# Side-chain mutations in a minibinder against a HotDog ACOT-type domain

The target was a HotDog ACOT-type domain-containing protein, and the sequence used may represent a single domain of it.

Target sequence: MTGSDTNLLGTVHGGVIMKLVDDAAGAVAGRHSEGPAVTASMDEMAFLEPVRVGDLVHVKAQVNWTGRSSMEIGVRVLAERWNESTPATQVGSAYLVFAAVDADGKPRPVPPVIPESERDKRRYQEAEIRRTHRLARRRAIKELRAKRTDEGSEHDGRR

Starting minibinder, 90 residues: RRWRFPIDPSAPPDQVLWVRAVGENGEPVVLLVVFGGGDVILPHVNPDASDEDRRRVRELVRRLREAAAAGEGLLEITDDELQALVRVAR

The site on the target combined strand residues, including L56 to V63 and E80, a helical surface bearing V16, L20, A24, R31 and H32, and a loop running from R81 to P87. In the starting design, the binder's N-terminus and first strand lay against target L56, H58, E80 and the loop, while its later strands reached the helical surface.

All structures and changes in binding described here came from a computational assessment of predicted interfaces, and none was measured. Each mutant was made from the best design up to that point, termed the parent, and compared with it.

## W3Y/W18F

The W3Y/W18F mutant scored far below the starting design, which remained the parent. Binder W3, in the first strand, had rested against target L56, E80 and W82, while W18, in the second, grazed target V59. The mutant could not be placed reliably on the target, so its contacts were unknown. Smaller rings may have cost packing at the interface or within the binder, but the two mutations could not be separated here.

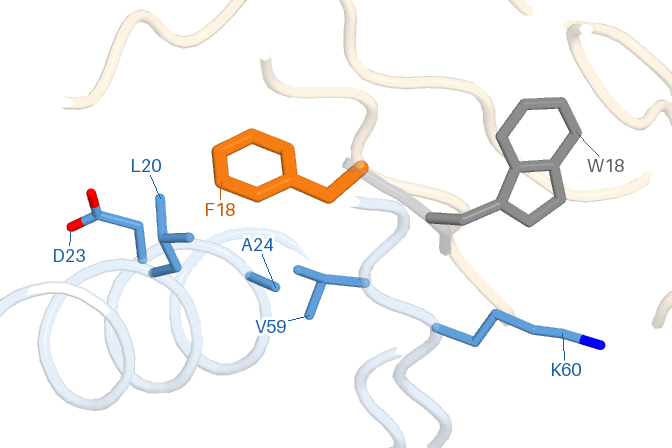
W18F with target L20, D23, A24, V59 and K60, showing the old side chain in gray, the new one in orange and target residues in blue. Only one of the repeated predictions is pictured each time, with dashes for its possible hydrogen bonds; a bond that most other predictions lack is treated as absent in the text.

## P6N

P6N left predicted binding essentially unchanged and was not retained. The first-strand proline had packed against target H58, whereas asparagine only brushed H58 and K60. The proline's contact therefore seemed to contribute little.

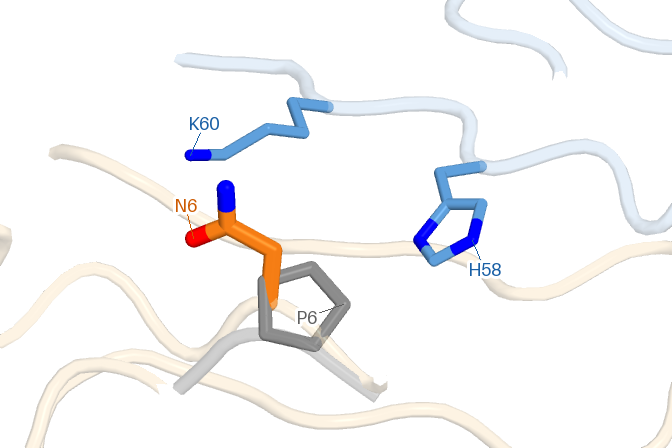
P6N beside target H58 and K60.

## F5L/R20H

With F5L/R20H, the modelled interface improved greatly, and this mutant became the parent. In the first strand, leucine kept only a trace of the phenylalanine's packing against target L56. In the second, where arginine had scarcely reached target V57, histidine lay against target L20 and V59 and shared a backbone hydrogen bond with V57.

Elsewhere, binder R1 gained a hydrogen bond to the backbone of target W82, and binder D14 and Q15 settled against target H32 and Q62, respectively. A compact ring plausibly suited this largely nonpolar spot better than a long, charged side chain, although neither mutation was tested alone.

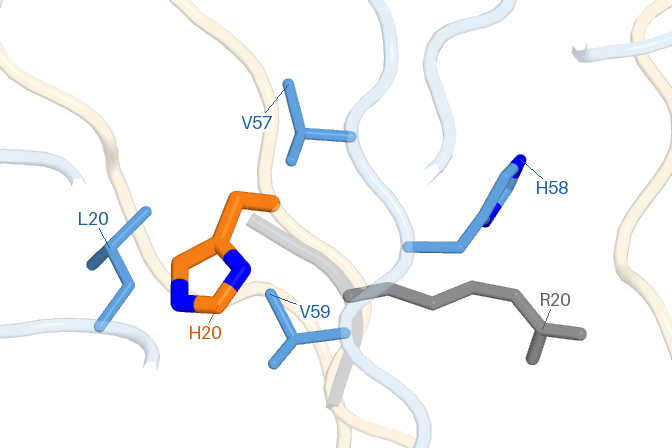
R20H among target L20, V57, H58 and V59.

## P13E

Predicted binding was reduced by P13E, and the proline was kept. Both residues made only glancing contact with target R31, and the glutamate formed no salt bridge with it. The contacts did not explain the loss; one possibility is that proline's rigidity helped to shape this binder loop.

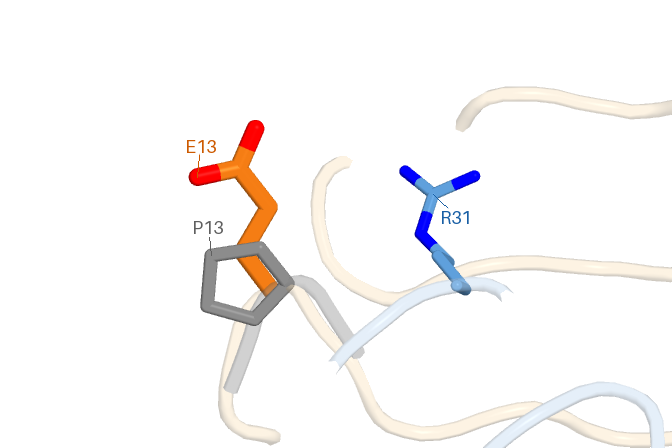
P13E near target R31.

## R1S

The R1S mutant scored below the parent and was set aside. The binder's N-terminal arginine had formed a salt bridge with target E80 and hydrogen bonds to the backbone of target R81 and W82, whereas serine held no stable contact.

Binder R4 also lost its salt bridge and backbone hydrogen bond to E80, and binder W3 exchanged packing against E80 for a hydrogen bond. New packing of binder V16 against target A24 and A61 did not compensate. Arginine's reach and charge probably helped to secure this end of the binder.

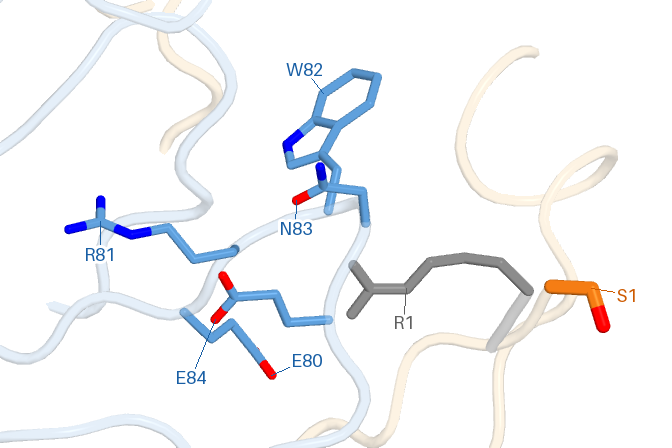
R1S with the target segment from E80 to E84.

## V16W

V16W improved predicted binding and was carried forward. In the binder's second strand, valine had contacted target V28 and shared a backbone hydrogen bond with target A61. Tryptophan lay against target Q62 instead, and binder D14 ceased to pack against target H32. An indole can cover a glutamine side chain well, but the gain could also have reflected a resettling of the strand once the β-branched valine was gone.

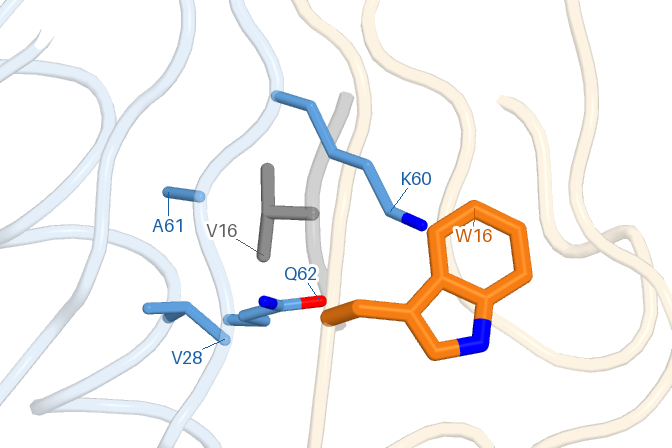
V16W with target V28, K60, A61 and Q62, the old binder superimposed on the new pose.

## L17F

The modelled interface deteriorated with L17F, so leucine stayed. This second-strand residue had nestled against the helical target residues A24, A27 and V28 while its backbone bonded to that of target A61. Phenylalanine lost these interactions and lay against target K60. Additional packing by binder W3 on target W82, and by binder R4 on target E80 and T86, did not offset the change. The small aliphatic side chains of the helical patch appeared to suit leucine better than a rigid ring.

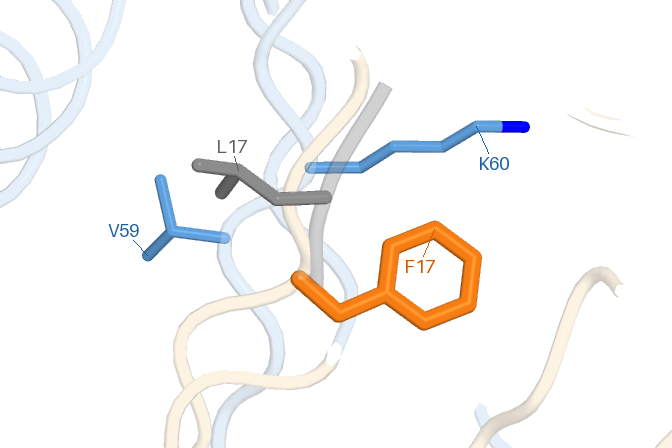
L17F with target V59 and K60, the old binder overlaid on the new pose.

## F35K

F35K scored about level with the parent and was not adopted. The third-strand phenylalanine had packed against target R31, which lysine only skimmed, and binder W3 gained contact with target W82. Aromatic rings often pair favorably with arginine, yet this one seemed dispensable, even when replaced by a positive charge.

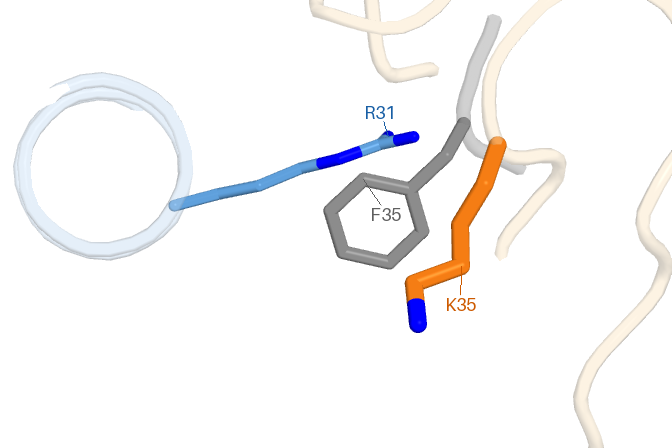
F35K next to target R31.

## S10Q

S10Q made no appreciable difference to predicted binding, and the parent was kept. The loop serine had been in marginal contact with target R119, and glutamine found no steady partner, although binder R4 gained packing against target E80 and T86. A longer polar side chain apparently offered nothing at this edge of the interface.

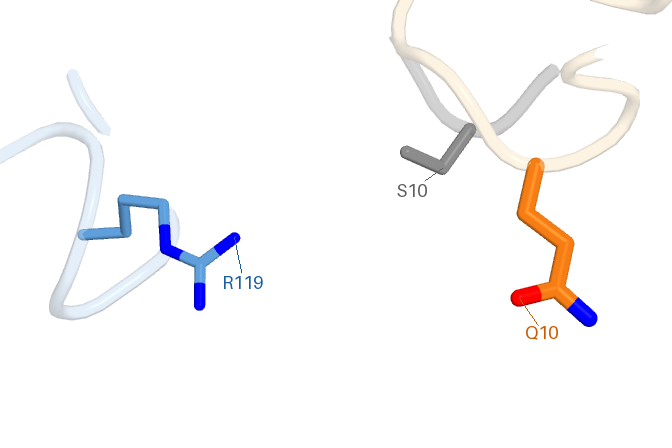
S10Q near target R119.

## W16S

Predicted binding was about the same after W16S, and tryptophan remained in the parent. Serine gave up the packing against target Q62 but made a backbone hydrogen bond with target A61. Binder D14 and W18 also gained contact with target H32 and D23, respectively.

Since so small a residue could match tryptophan, the earlier benefit of V16W probably did not require a large ring. Removing valine may have mattered more, or the two replacements may have reached similar results through different contacts.

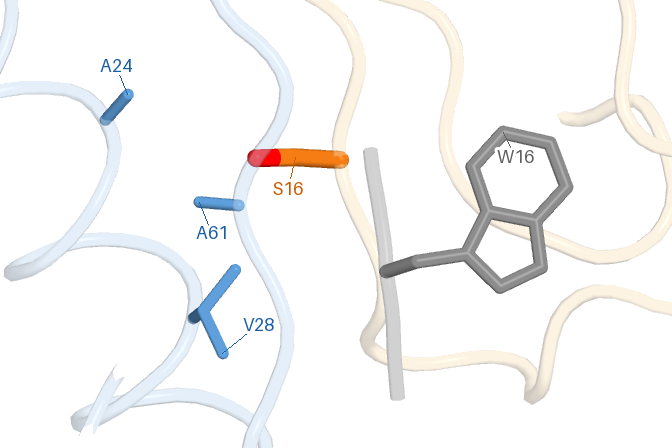
W16S with target A24, V28 and A61, the old binder superimposed on the new pose.

## V22P/E27P

V22P/E27P sharply reduced predicted binding and was discarded. Binder V22, in the second strand, had lightly touched target G54, D55 and L56, while its replacement only grazed target V53. Binder position 27, in the third strand, had no stable target contact before or after. Binder R4 shifted its packing from target P87 to T86, and binder W3 gained contact with target W82.

These modest changes hardly accounted for so large a loss. Proline lacks an amide hydrogen and restricts the backbone, so either mutation may have distorted the binder's sheet.

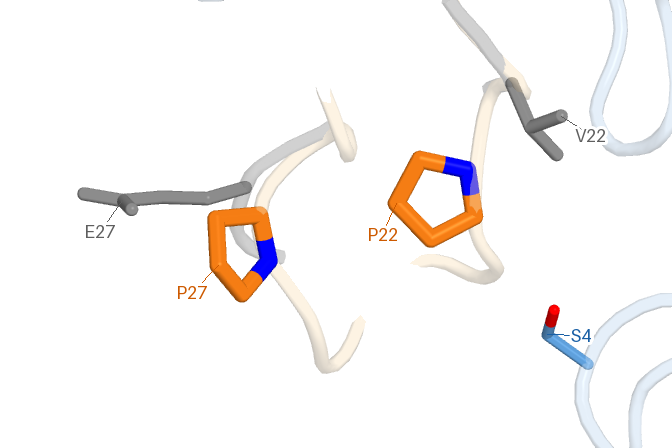
V22P/E27P with target S4, the old binder overlaid on the new pose.

## R1L/L17F

The R1L/L17F mutant scored far below the parent and was not kept. Leucine at the binder's N-terminus made no lasting contact, forfeiting the salt bridge with target E80, the hydrogen bonds to the backbone of target R81, W82 and E84, and packing against target S85. Binder R4 lost contact with target P87, while binder W3 gained it with W82.

This time, binder F17 preserved the leucine's interactions with target A24, A27, V28 and A61, so the ring was not strictly excluded from that patch. Given the separate losses with R1S and L17F, both positions may have contributed.

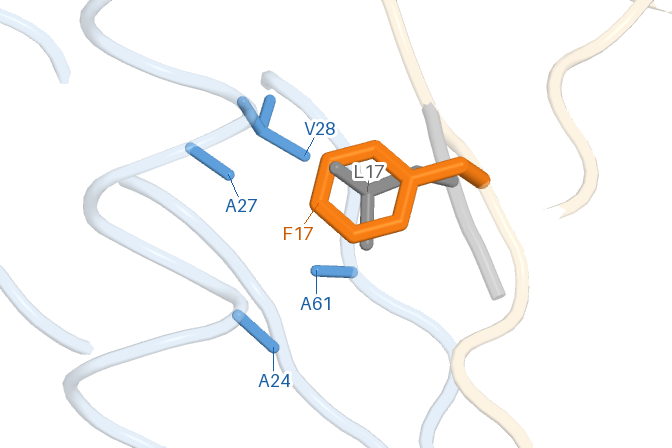
L17F with target A24, A27, V28 and A61.

## L17R

With L17R, the modelled interface deteriorated, and leucine was again retained. Arginine left the patch formed by target A24, A27 and V28 and lost the backbone bond with target A61. It instead hydrogen-bonded to target H58 and lay along H58 and K60, while binder Q15 gained a hydrogen bond to target Q62. These new contacts seemed a poor exchange for aliphatic packing and strand pairing.

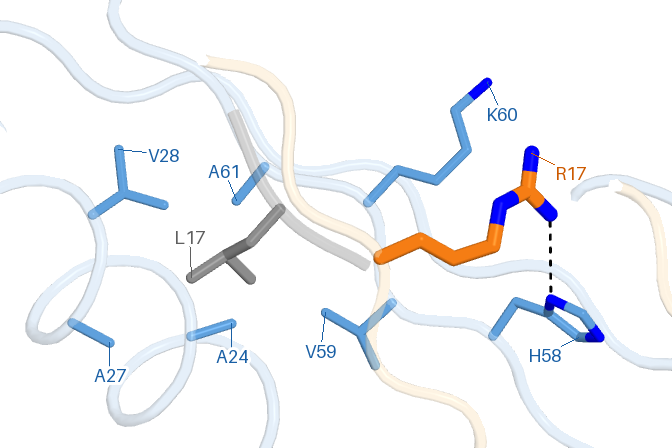
L17R with target A24, A27, V28 and H58 to A61.

## W18F/V19Y

W18F/V19Y scored roughly the same as the parent and was not carried forward. In the second strand, binder W18 had contacted target H58, V59, K60 and L78, while binder V19 packed against target A24 and paired with the backbone of V59. In the mutant, F18 took over the valine's interactions and Y19 lay against target H58, suggesting a shift in strand register.

Binder H20 gained packing and a hydrogen bond with target V57, and binder W3 met target W82, but binder R4 lost its salt bridge with target E80. Tolerance of W18F here hinted that W3Y had driven the earlier loss, although the backgrounds differed.

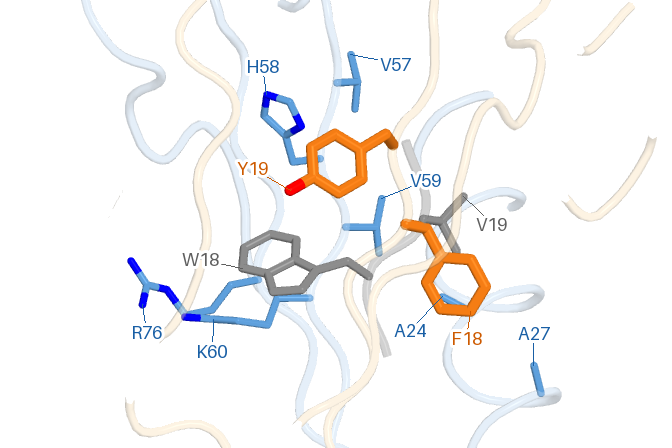
W18F/V19Y with target A24, A27, V57 to K60 and R76.

## R4H/E24D

The modelled interface held steady under R4H/E24D, and the parent was retained. In the first strand, binder R4 had made a salt bridge with target E80, bonded through its backbone to target H58 and E80, and touched target P87. Histidine kept the backbone bond to E80, replaced the salt bridge with a hydrogen bond, and packed against target E80, T86 and P87. A full positive charge thus seemed unnecessary here. In the second strand, binder E24 had brushed target V12 and V53, and the shorter aspartate grazed only V53.

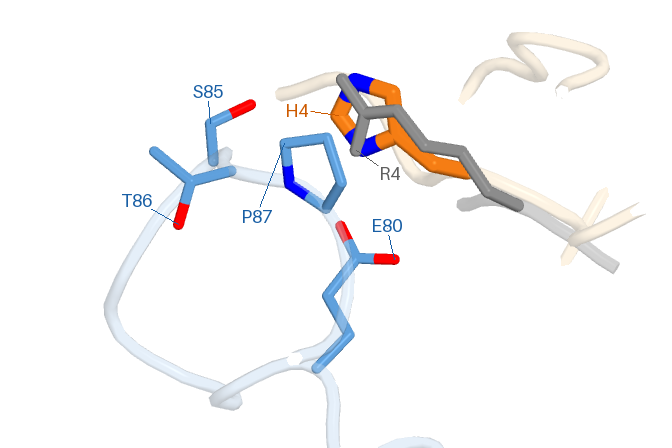
R4H with target E80, S85, T86 and P87.

## H20N/L82S

Predicted binding was greatly reduced by H20N/L82S, and both mutations were dropped. In the parent, binder H20 in the second strand packed against target H58 and hydrogen-bonded to it, while L82, in the binder's second helix, only just reached target L56. No dependable bound arrangement emerged for the mutant. Losing the histidine ring may have weakened the interface, or the polar serine may have disturbed the binder's own packing, but these possibilities could not be distinguished.

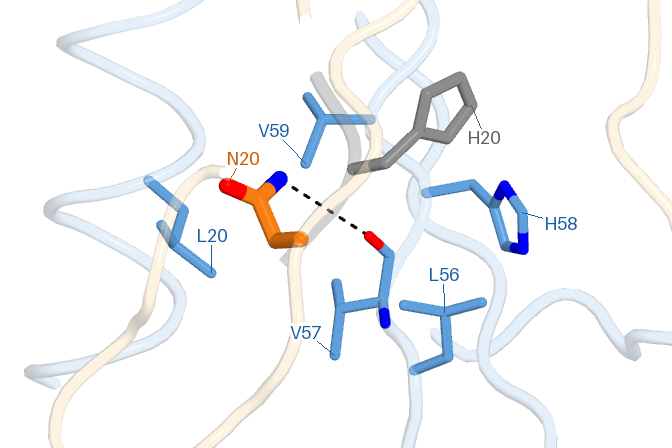
H20N with target L20 and L56 to V59.

## G23I

The G23I mutant scored above the parent and replaced it. Glycine, in the second strand, had formed backbone hydrogen bonds with target G54 and D55. Isoleucine traded these for packing against target V12 and V16, probably covering nonpolar surface that glycine could not reach.

Farther away, the backbone of binder D8 and binder S10 gained hydrogen bonds to target K60, and binder Q15 came against target H32, while binder R4 lost contact with target P87. Part of the benefit may therefore have come from a broader adjustment of the pose.

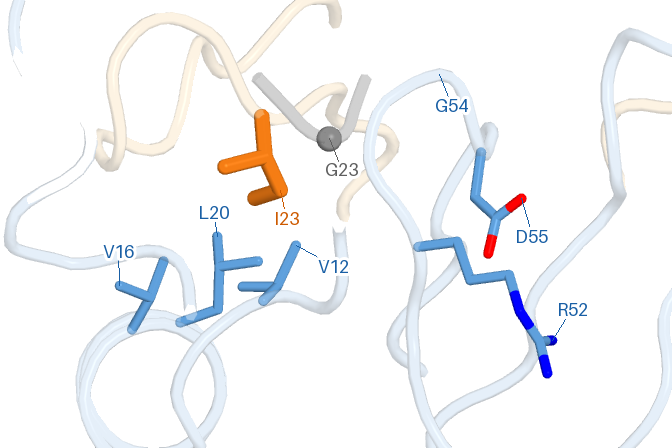
G23I with target V12, V16, L20, R52, G54 and D55.

## E27R

E27R left predicted binding effectively unchanged and was not retained. The third-strand glutamate had made fleeting contact with target D5, and arginine made equally slight contact with target V16. Charge appeared to matter little at this peripheral position.

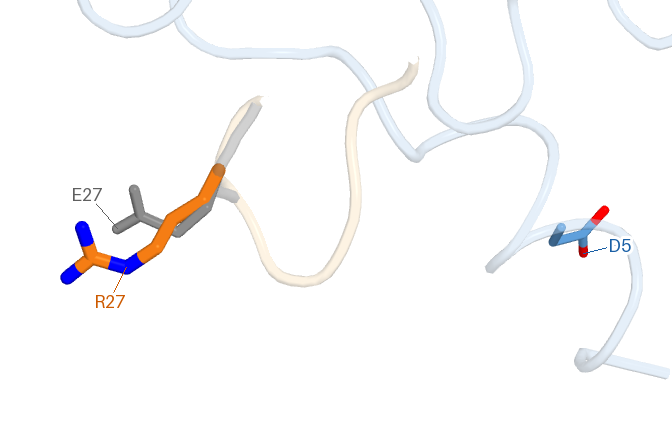
E27R near target D5.

## The final design: F5L/V16W/R20H/G23I

The best design overall carried F5L/V16W/R20H/G23I. It scored far above the starting design, and its interface was predicted with confidence.

Final sequence: RRWRLPIDPSAPPDQWLWVHAVIENGEPVVLLVVFGGGDVILPHVNPDASDEDRRRVRELVRRLREAAAAGEGLLEITDDELQALVRVAR

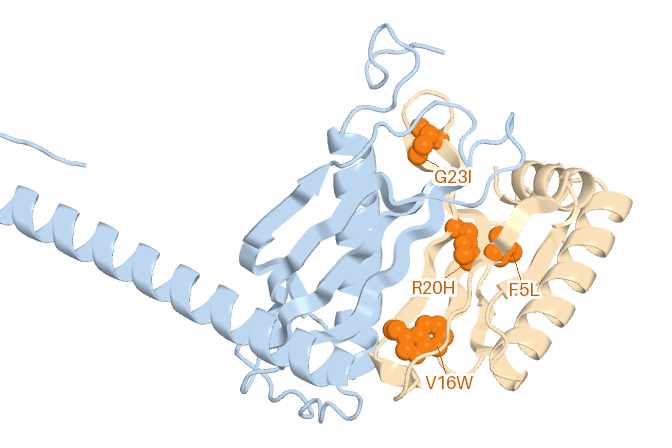
The whole final complex, with the target in pale blue, the binder in pale orange and side chains that differ from the start as orange spheres.

The predictions favored a binder whose second strand paired with the target's, through backbone bonds from binder Q15, L17, V19 and A21 to target V63, A61, V59 and V57. Along this strand they favored aliphatic side chains facing nonpolar surface: leucine at position 17 against target A24, A27 and V28, and isoleucine at 23 against target V12 and V16. Histidine at binder position 20, beside target H58, was supported only by paired mutations. At binder position 16, tryptophan outscored valine, and serine did about as well as tryptophan.

At the N-terminus, the models favored arginine at binder position 1 to engage target E80 and the adjoining loop backbone. Binder W3, against target L56 and E80, was probably also worth preserving, whereas binder positions 4, 6, 10, 24 and 35 tolerated the replacements tested. The predictions disfavored serine in place of binder R1, phenylalanine or arginine in place of L17, and glutamate in place of P13. They weighed most heavily against W3Y/W18F, R1L/L17F, H20N/L82S and the paired prolines of V22P/E27P in the binder's strands.